# Mutating a nanobody against UPF0435 protein EBB45_07845

The target, UPF0435 protein EBB45_07845 from Bacillaceae: MDLSKPSQENVVYIIEQMKEKLRMVNVDAMRSEHFTEEHYEDLLYLYEMVMKRDTFSPSEMQAIVTELGAFRK

The starting nanobody: QVQLQESGGGLVQPGGSLRLSCAASGRSLSRAIMGWFRQAPGKGREFVASISSRDGSTDYTDSVKGRFTISRDNAKNTMYLQMNNLKPEDTATYYCARGMVRGLARSVEWYDHWGQGTQVTVSS

The predicted pose of the binder on its target:
Amino acid sequence: MDLSKPSQENVVYIIEQMKEKLRMVNVDAMRSEHFTEEHYEDLLYLYEMVMKRDTFSPSEMQAIVTELGAFRK
Amino acid sequence: QVQLQESGGGLVQPGGSLRLSCAASGRSLSRAIMGWFRQAPGKGREFVASISSRDGSTDYTDSVKGRFTISRDNAKNTMYLQMNNLKPEDTATYYCARGMVRGLARSVEWYDHWGQGTQVTVSS
């Protein structure tokens, strides 16, 4: 998947990969239909930071989800 | 591709002031969290201050509140740390850094771009 260019397909991919990584399958805040290409580069940066890690504390997970909430339309 | 470069450090007497700058090159992220950290010899990097690029909100560690002010000039893509009433315990190498998660702005591990550091020494 080439993530270098903004697209709605890439937004969906990014959100779904983060859901899997954070093990948050049923979190309404991470439904991909609520996200757009607006601020794509910031979203990609967040994605890259999340994907570098293998584990997350509960407080880290909450902070990431809260930050993702700020990207929703 | 982002490079961060600190400047403005130096030797100052207790009670004095310094203004640090962090110039960023490369593309600006409109939602980035920018932070200042400091490291005294033999210690880890500790949080000093942060500012959100999104809304300008700031955070400070308790020991610098009322003395230090973080700010940003978006036209110059530069962040500043105004340090007033400096004390010997403020002596450290100061680093600027860029992260993305506001709720983790105090955590060194959640910043992935770092400057090379600028030395601040507060001594008689």

The site is mostly helical. It mixes acidic target residues (Glu41, Asp42, Glu48, Glu60, Glu67) with aromatic and nonpolar ones (Tyr45, Leu46, Met49, Ala63, Phe71), which the nanobody meets mainly through its CDR1 and CDR3 loops. All structures and outcomes here come from a structure prediction model, and real binding may differ.

Each variant is built from and compared with the incumbent, the best design so far. Numbering is sequential along each chain, without an antibody scheme, and residues belong to the nanobody unless marked as the target's.

## S30I/R31A/L104Y

Q: What follows from making two CDR1 residues nonpolar and adding a tyrosine to CDR3?

A: The variant is predicted to be damaging. Ser30 and Arg31 both hydrogen-bond to target Asp42, and their replacements do not. Tyr104 adds a hydrogen bond to the backbone of target Glu60, apparently too little to compensate.

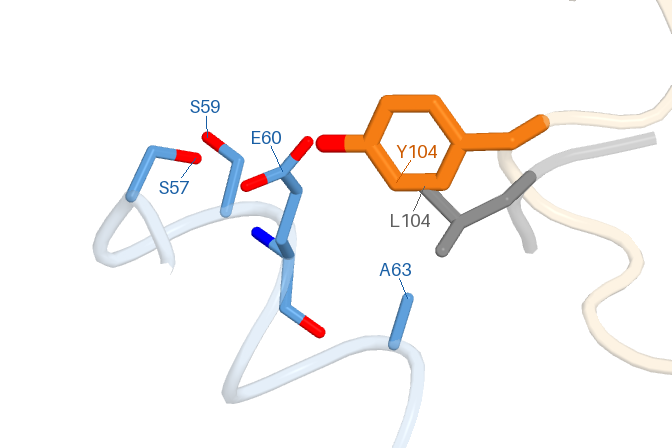
L104Y, with the old side chain gray, the new one orange, and target Ser59, Glu60 and Ala63 blue. In every panel, a dashed line is a polar contact in that particular model; only those that persist from model to model count as bonds in the text.

## R31G/R98I/L104Y

Q: How does that tyrosine fare when CDR1 and CDR3 each give up an arginine?

A: This is expected to hurt. Gly31 keeps the backbone hydrogen bond to target Asp42 but has no side chain to lay against target His39 and Phe71. Ile98 rests on target Tyr45, yet shedding positive charge may suit this acidic surface poorly.

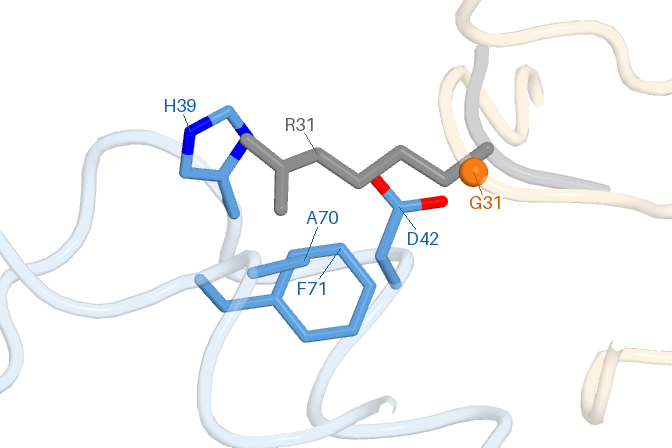
R31G beside target His39, Asp42, Ala70 and Phe71.

## R27K/S30G/G103P

Q: What about lysine and glycine in CDR1, with proline in CDR3?

A: Together they are predicted to be damaging. Lys27 loses arginine's salt bridge to target Glu41, and Gly30 loses serine's hydrogen bonds to target His39 and Asp42. These losses seem to outweigh Pro103's new contact with target Ala63 and Thr66.

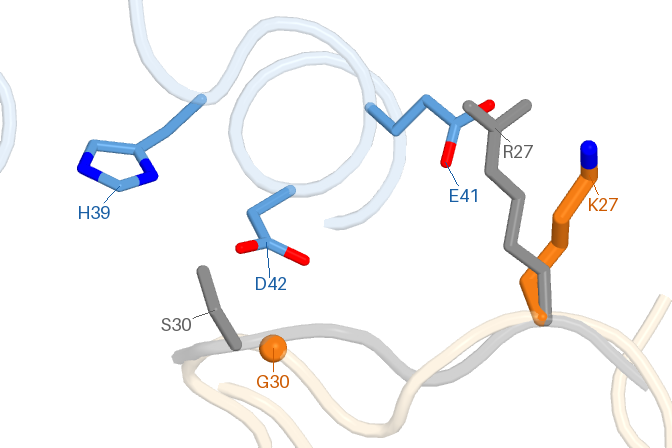
R27K/S30G near target His39, Glu41 and Asp42.

## R31E/R54L

Q: What if the charge at 31 is reversed and a CDR2 arginine becomes leucine?

A: The pair is expected to hurt badly. Glu31 gives up arginine's contacts and brings negative charge near target Glu67, a likely source of repulsion. Leu54 loses the contact with target Ala70.

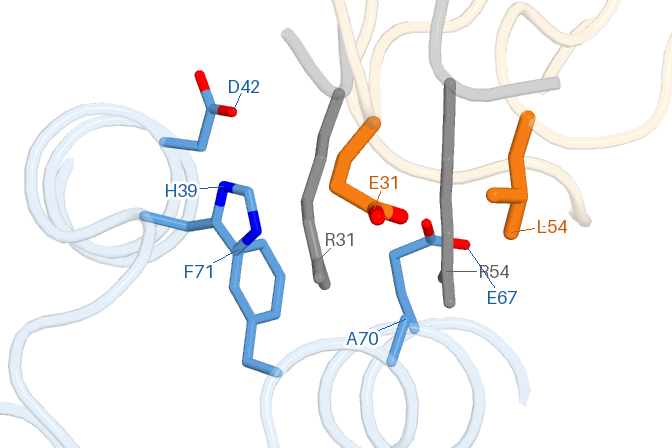
R31E/R54L with target Asp42, Glu67, Ala70 and Phe71.

## R27W/V101I

Q: How do a CDR1 tryptophan and a slightly longer CDR3 side chain fare?

A: They are predicted to be advantageous, and this variant becomes the incumbent. Val101 meets only target Ala63, whereas Ile101 also reaches target Leu46, Ile64 and Glu67. Trp27 forfeits a salt bridge and finds no stable partner, so fuller packing at 101 is the likelier cause.

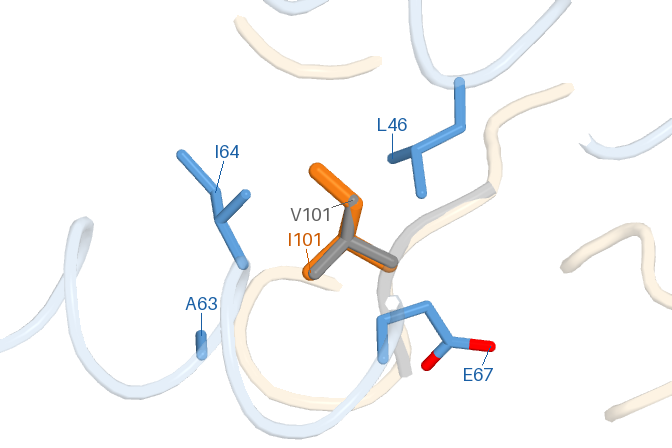
V101I among target Leu46, Ala63, Ile64 and Glu67.

## W27R/S30Y/D112M

Q: What happens when Arg27 returns, joined by tyrosine at 30 and methionine late in CDR3?

A: The combination is expected to help and is carried forward. Met112 trades aspartate's salt bridge with target Lys52 for packing along target Tyr45, Glu48 and Met49, a surface that plausibly suits a flexible nonpolar chain. Tyr30 leans on target His39, and Arg27 again touches target Glu41.

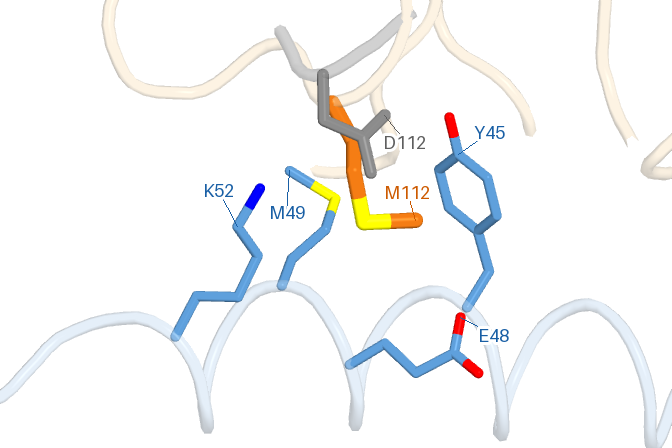
D112M beside target Tyr45, Glu48, Met49 and Lys52.

## A32Q/M100Q/S107K

Q: What do glutamines in CDR1 and CDR3 do alongside a lysine at 107?

A: The set is predicted to be severely damaging. Gln100 adds hydrogen bonds to the target backbone where methionine simply packs, and Lys107 pairs with target Glu60. However, Glu109 now sits near that same acid, Arg98 loses contacts with target Tyr45, and Arg102 loses its backbone hydrogen bond to target Glu67.

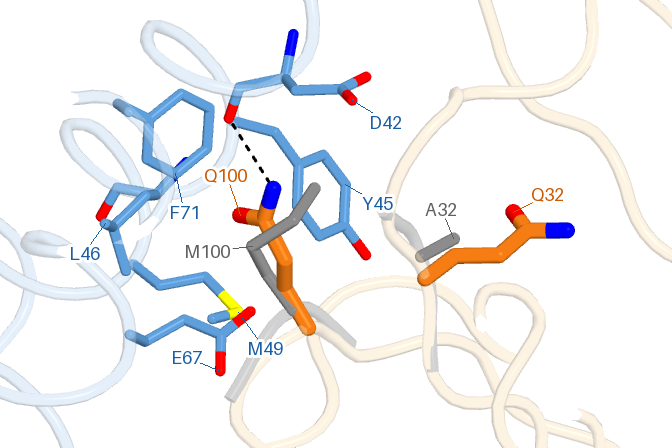
M100Q/A32Q with target Asp42, Tyr45, Leu46 and Glu67.

## A32Q/M100Q

Q: And the two glutamines without the lysine?

A: They too are expected to hurt badly, so the damage does not require Lys107. The same Arg98 and Arg102 contacts disappear. Gln32 has no lasting contact with the target but could affect loop shape, so the blame cannot be assigned to either glutamine alone.

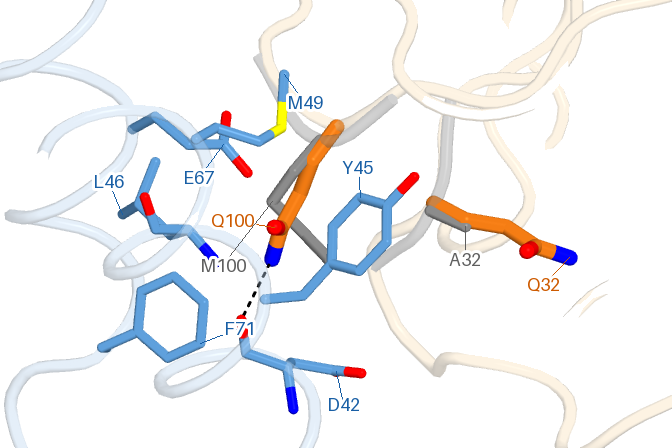
M100Q/A32Q near target Tyr45, Leu46, Met49 and Phe71.

## L29D/I101L/W110N

Q: What if Leu29 and CDR3's Trp110 turn polar while Ile101 becomes leucine?

A: This is predicted to be severely damaging, and the nanobody can no longer be placed reliably. In the incumbent, Trp110 spans target Met49, Arg53, Phe56, Glu60 and Ile64. Asparagine is probably too small to cover that patch, and Asp29 would bring charge toward target acids, but no dependable structure confirms either idea.

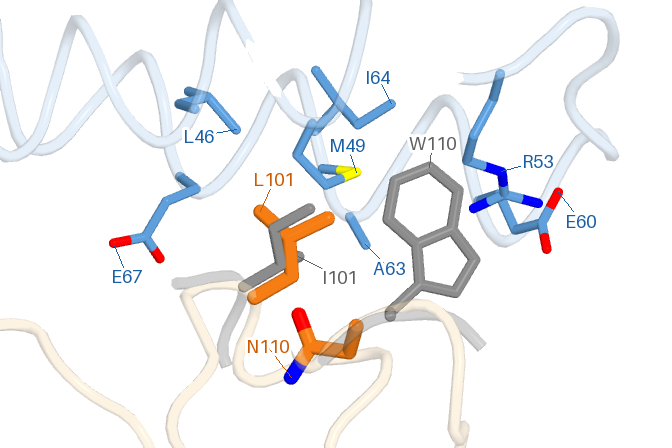
I101L/W110N with target Leu46, Met49, Arg53, Glu60 and Ile64.

## S53W/M100Q/G103L

Q: How does Gln100 fare with tryptophan in CDR2 and leucine at 103?

A: The variant is predicted to be advantageous and takes over as incumbent. Leu103 covers target Ala63 and Thr66, where glycine offers almost nothing. Gln100 hydrogen-bonds to the backbone of target Asp42 and, this time, to target Glu67, which also gains a salt bridge from Arg31. Trp53 makes no consistent contact. The value of glutamine at 100 appears to depend on the mutations around it.

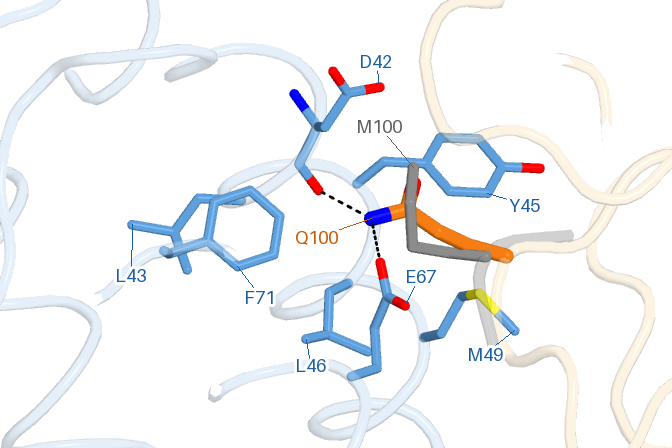
M100Q among target Asp42, Tyr45, Leu46 and Glu67.

## R27S/H113Y

Q: What comes of serine at 27 and tyrosine at the end of CDR3?

A: The pair is expected to hurt considerably. Arg27 now lies along target Tyr45 and forms a salt bridge with target Glu48, which short, neutral serine cannot reproduce. Tyr113 still touches target Tyr45 but lacks histidine's hydrogen bond to it.

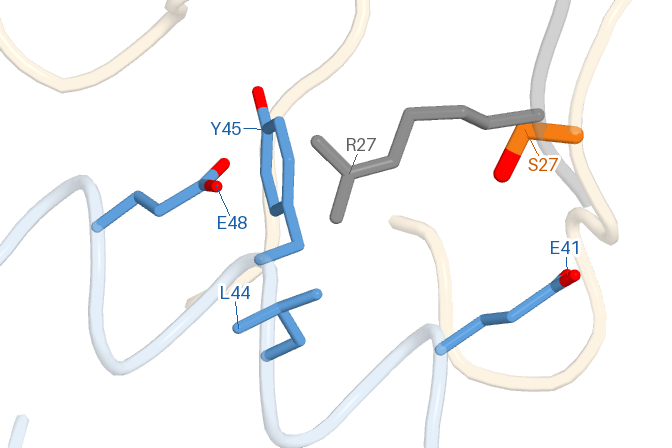
R27S beside target Glu41, Tyr45 and Glu48.

## Y30S/L103G/M112D

Q: What if positions 30, 103 and 112 revert to their starting residues?

A: Reversion is predicted to be highly damaging. Ser30 hydrogen-bonds to target Asp42 and Asp112 pairs with target Lys52, but these positions lose their packing against target His39, Met49 and Thr66. The restored polar bonds seem a poor exchange for that coverage.

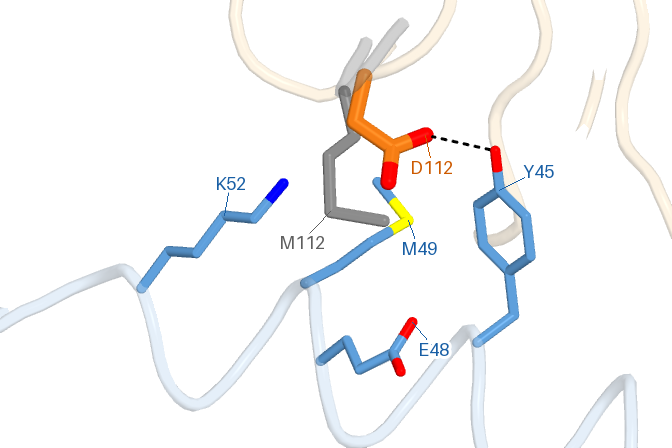
M112D near target Tyr45, Glu48, Met49 and Lys52.

## R31L/L103G/M112L

Q: How do leucines at 31 and 112 fare with glycine at 103?

A: They are expected to hurt. Leu31 still meets target Asp42 and Phe71 but cannot form the salt bridge to target Glu67. Gly103 only grazes the target, while Leu112 retains most of methionine's contacts, which may limit the harm.

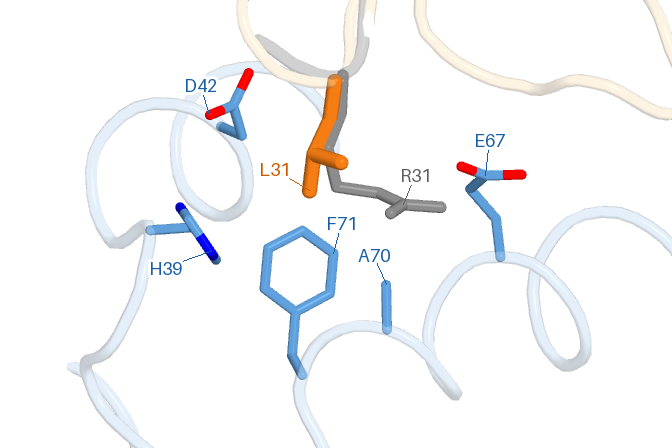
R31L with target His39, Asp42, Glu67 and Phe71.

## R98Y/G99D/L103S

Q: What do tyrosine, aspartate and serine do within CDR3?

A: They are predicted to be severely damaging, and no trustworthy arrangement of the complex emerges to explain why. In the incumbent, Arg98 rests on target Tyr45 and Gly99 skims target Tyr45 and Met49, so there may be little room for a charged side chain at 99.

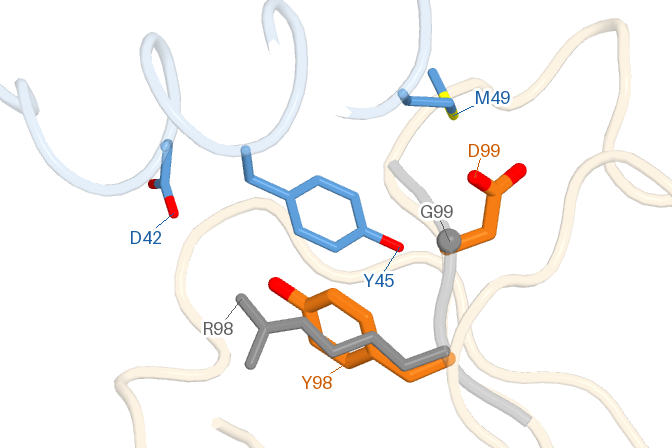
R98Y/G99D near target Asp42, Tyr45 and Met49.

## Y30S/Q100F

Q: What if position 30 gives up an aromatic ring and position 100 acquires one?

A: The exchange is expected to hurt badly. Phe100 touches more of the target, including its Leu46, Met49 and Phe71, but cannot make glutamine's hydrogen bonds. Ser30 leaves target His39, and Arg31 loses its backbone bond to target Asp42. The bulky ring may be displacing its neighbours.

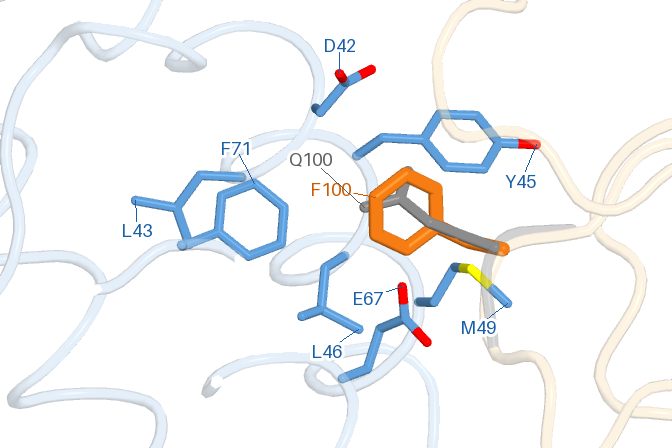
Q100F among target Asp42, Tyr45, Leu46, Met49, Glu67 and Phe71.

## S28D/G99A/M112R

Q: What follows from an acid in CDR1, a methyl group at 99 and arginine at 112?

A: The result is predicted to be highly damaging. Arg112 gains a salt bridge to target Glu48 but sits near positive target Lys52, and Asp28 lies close to negative target Glu41. Repulsion at either place could be responsible, while Ala99, like glycine, only brushes the surface.

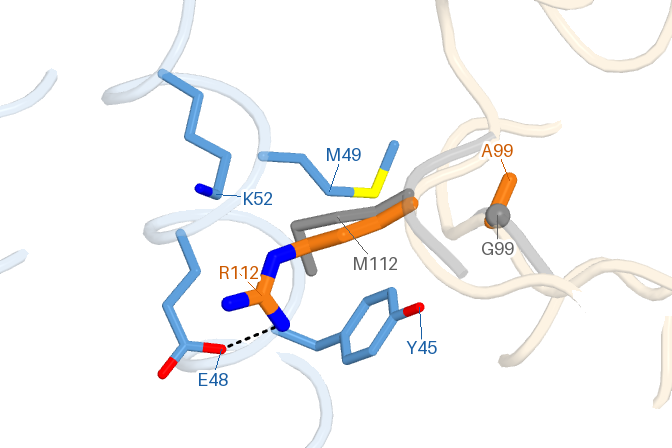
M112R/G99A beside target Tyr45, Glu48, Met49 and Lys52.

## R31Y/Q100L/M112D

Q: How do tyrosine at 31, leucine at 100 and aspartate at 112 combine?

A: They are expected to hurt considerably. Tyr31 and Leu100 both fit against the target, but neither keeps its predecessor's polar link to target Glu67. Asp112 touches only target Met49, leaving much of methionine's patch uncovered.

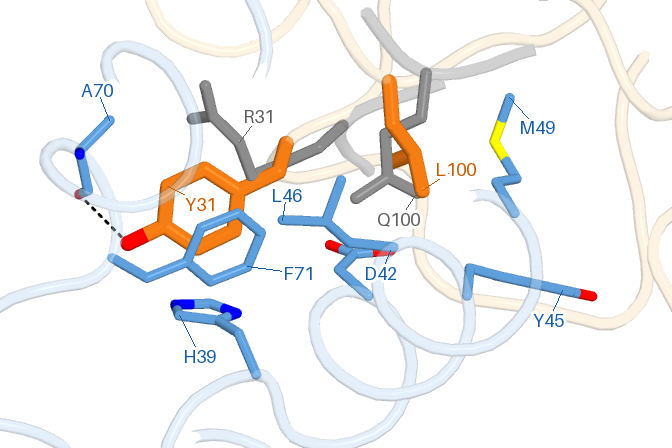
Q100L/R31Y with target His39, Asp42, Tyr45, Leu46 and Phe71.

## S28Y/R31H

Q: What about two more aromatic rings in CDR1?

A: The variant is predicted to be damaging. Tyr28 swaps a backbone hydrogen bond to target Glu41 for broader contact and a bond to target His39. His31 preserves arginine's packing but not its salt bridge to target Glu67, which may matter more than the added surface.

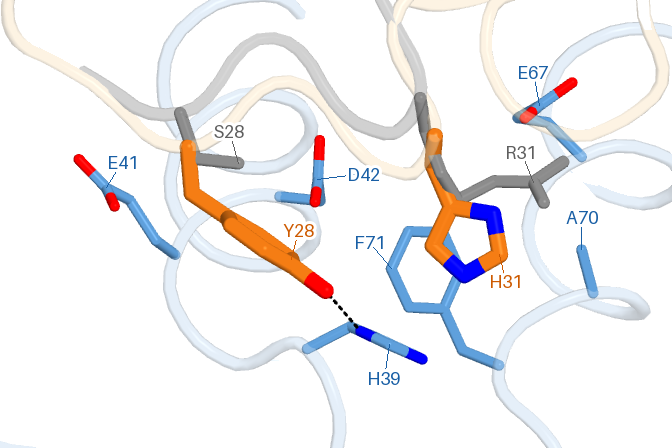
R31H/S28Y near target His39, Glu41, Asp42 and Glu67.

## Q100R/L104R/M112N

Q: What happens when CDR3 takes two more arginines and an asparagine?

A: This is expected to hurt badly, despite salt bridges from Arg100 to target Asp42 and Glu67 and from Arg104 to target Glu60. Position 104 loses target Ala63, Asn112 covers less than methionine, and Tyr30 and Arg31 each lose contact. Charge pairing apparently does not repay the disturbed fit.

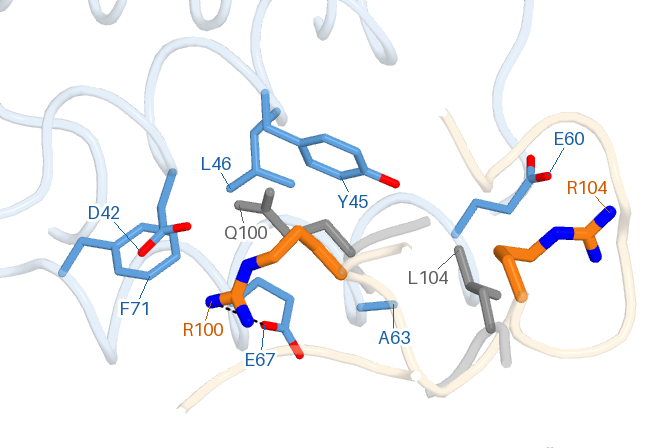
Q100R/L104R with target Asp42, Tyr45, Glu60, Ala63 and Glu67.

## S30Y/S53W/M100Q/V101I/G103L/D112M

The best design overall is the incumbent established by S53W/M100Q/G103L. Its six differences from the start are together predicted to be strongly advantageous, and its interface is modelled with confidence.

Its sequence: QVQLQESGGGLVQPGGSLRLSCAASGRSLYRAIMGWFRQAPGKGREFVASISWRDGSTDYTDSVKGRFTISRDNAKNTMYLQMNNLKPEDTATYYCARGQIRLLARSVEWYMHWGQGTQVTVSS

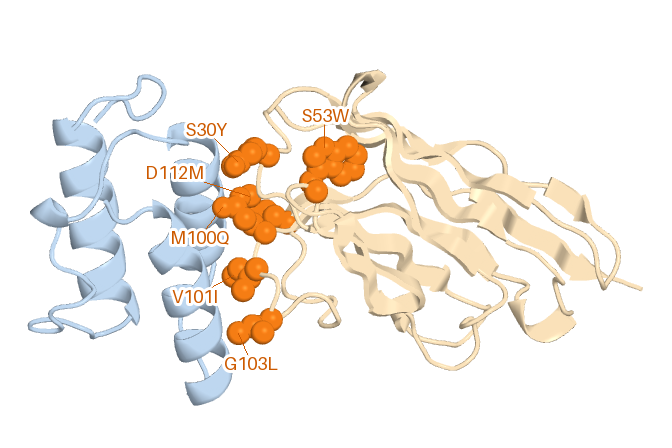
The whole final complex, with the target pale blue, the nanobody pale orange and side chains that differ from the start as orange spheres.

## What this target wants from a binder

The predictions favor a CDR3 that covers the target's helices with nonpolar side chains. Ile101 meets target Leu46 and Met49, Leu103 and Leu104 flank target Ala63, Trp110 spreads over target Phe56 and Ile64, and Met112 joins Arg98 and His113 around target Tyr45.

They also favor well-placed partners for the target's acids: Arg27 for target Glu48, and Arg31 and Gln100 between target Asp42 and Glu67. Nearby, Tyr30 supplies a ring for target His39. Because the mutations come in groups, these individual roles are inferences, and the case for Gln100 depends on its context.

The predictions disfavor variants that replace Arg31, put acidic residues near target glutamates, shrink Leu103 or Trp110, or make position 112 polar. Extra salt bridges and larger rings are not expected to help when they cost the packing and hydrogen bonds already in place.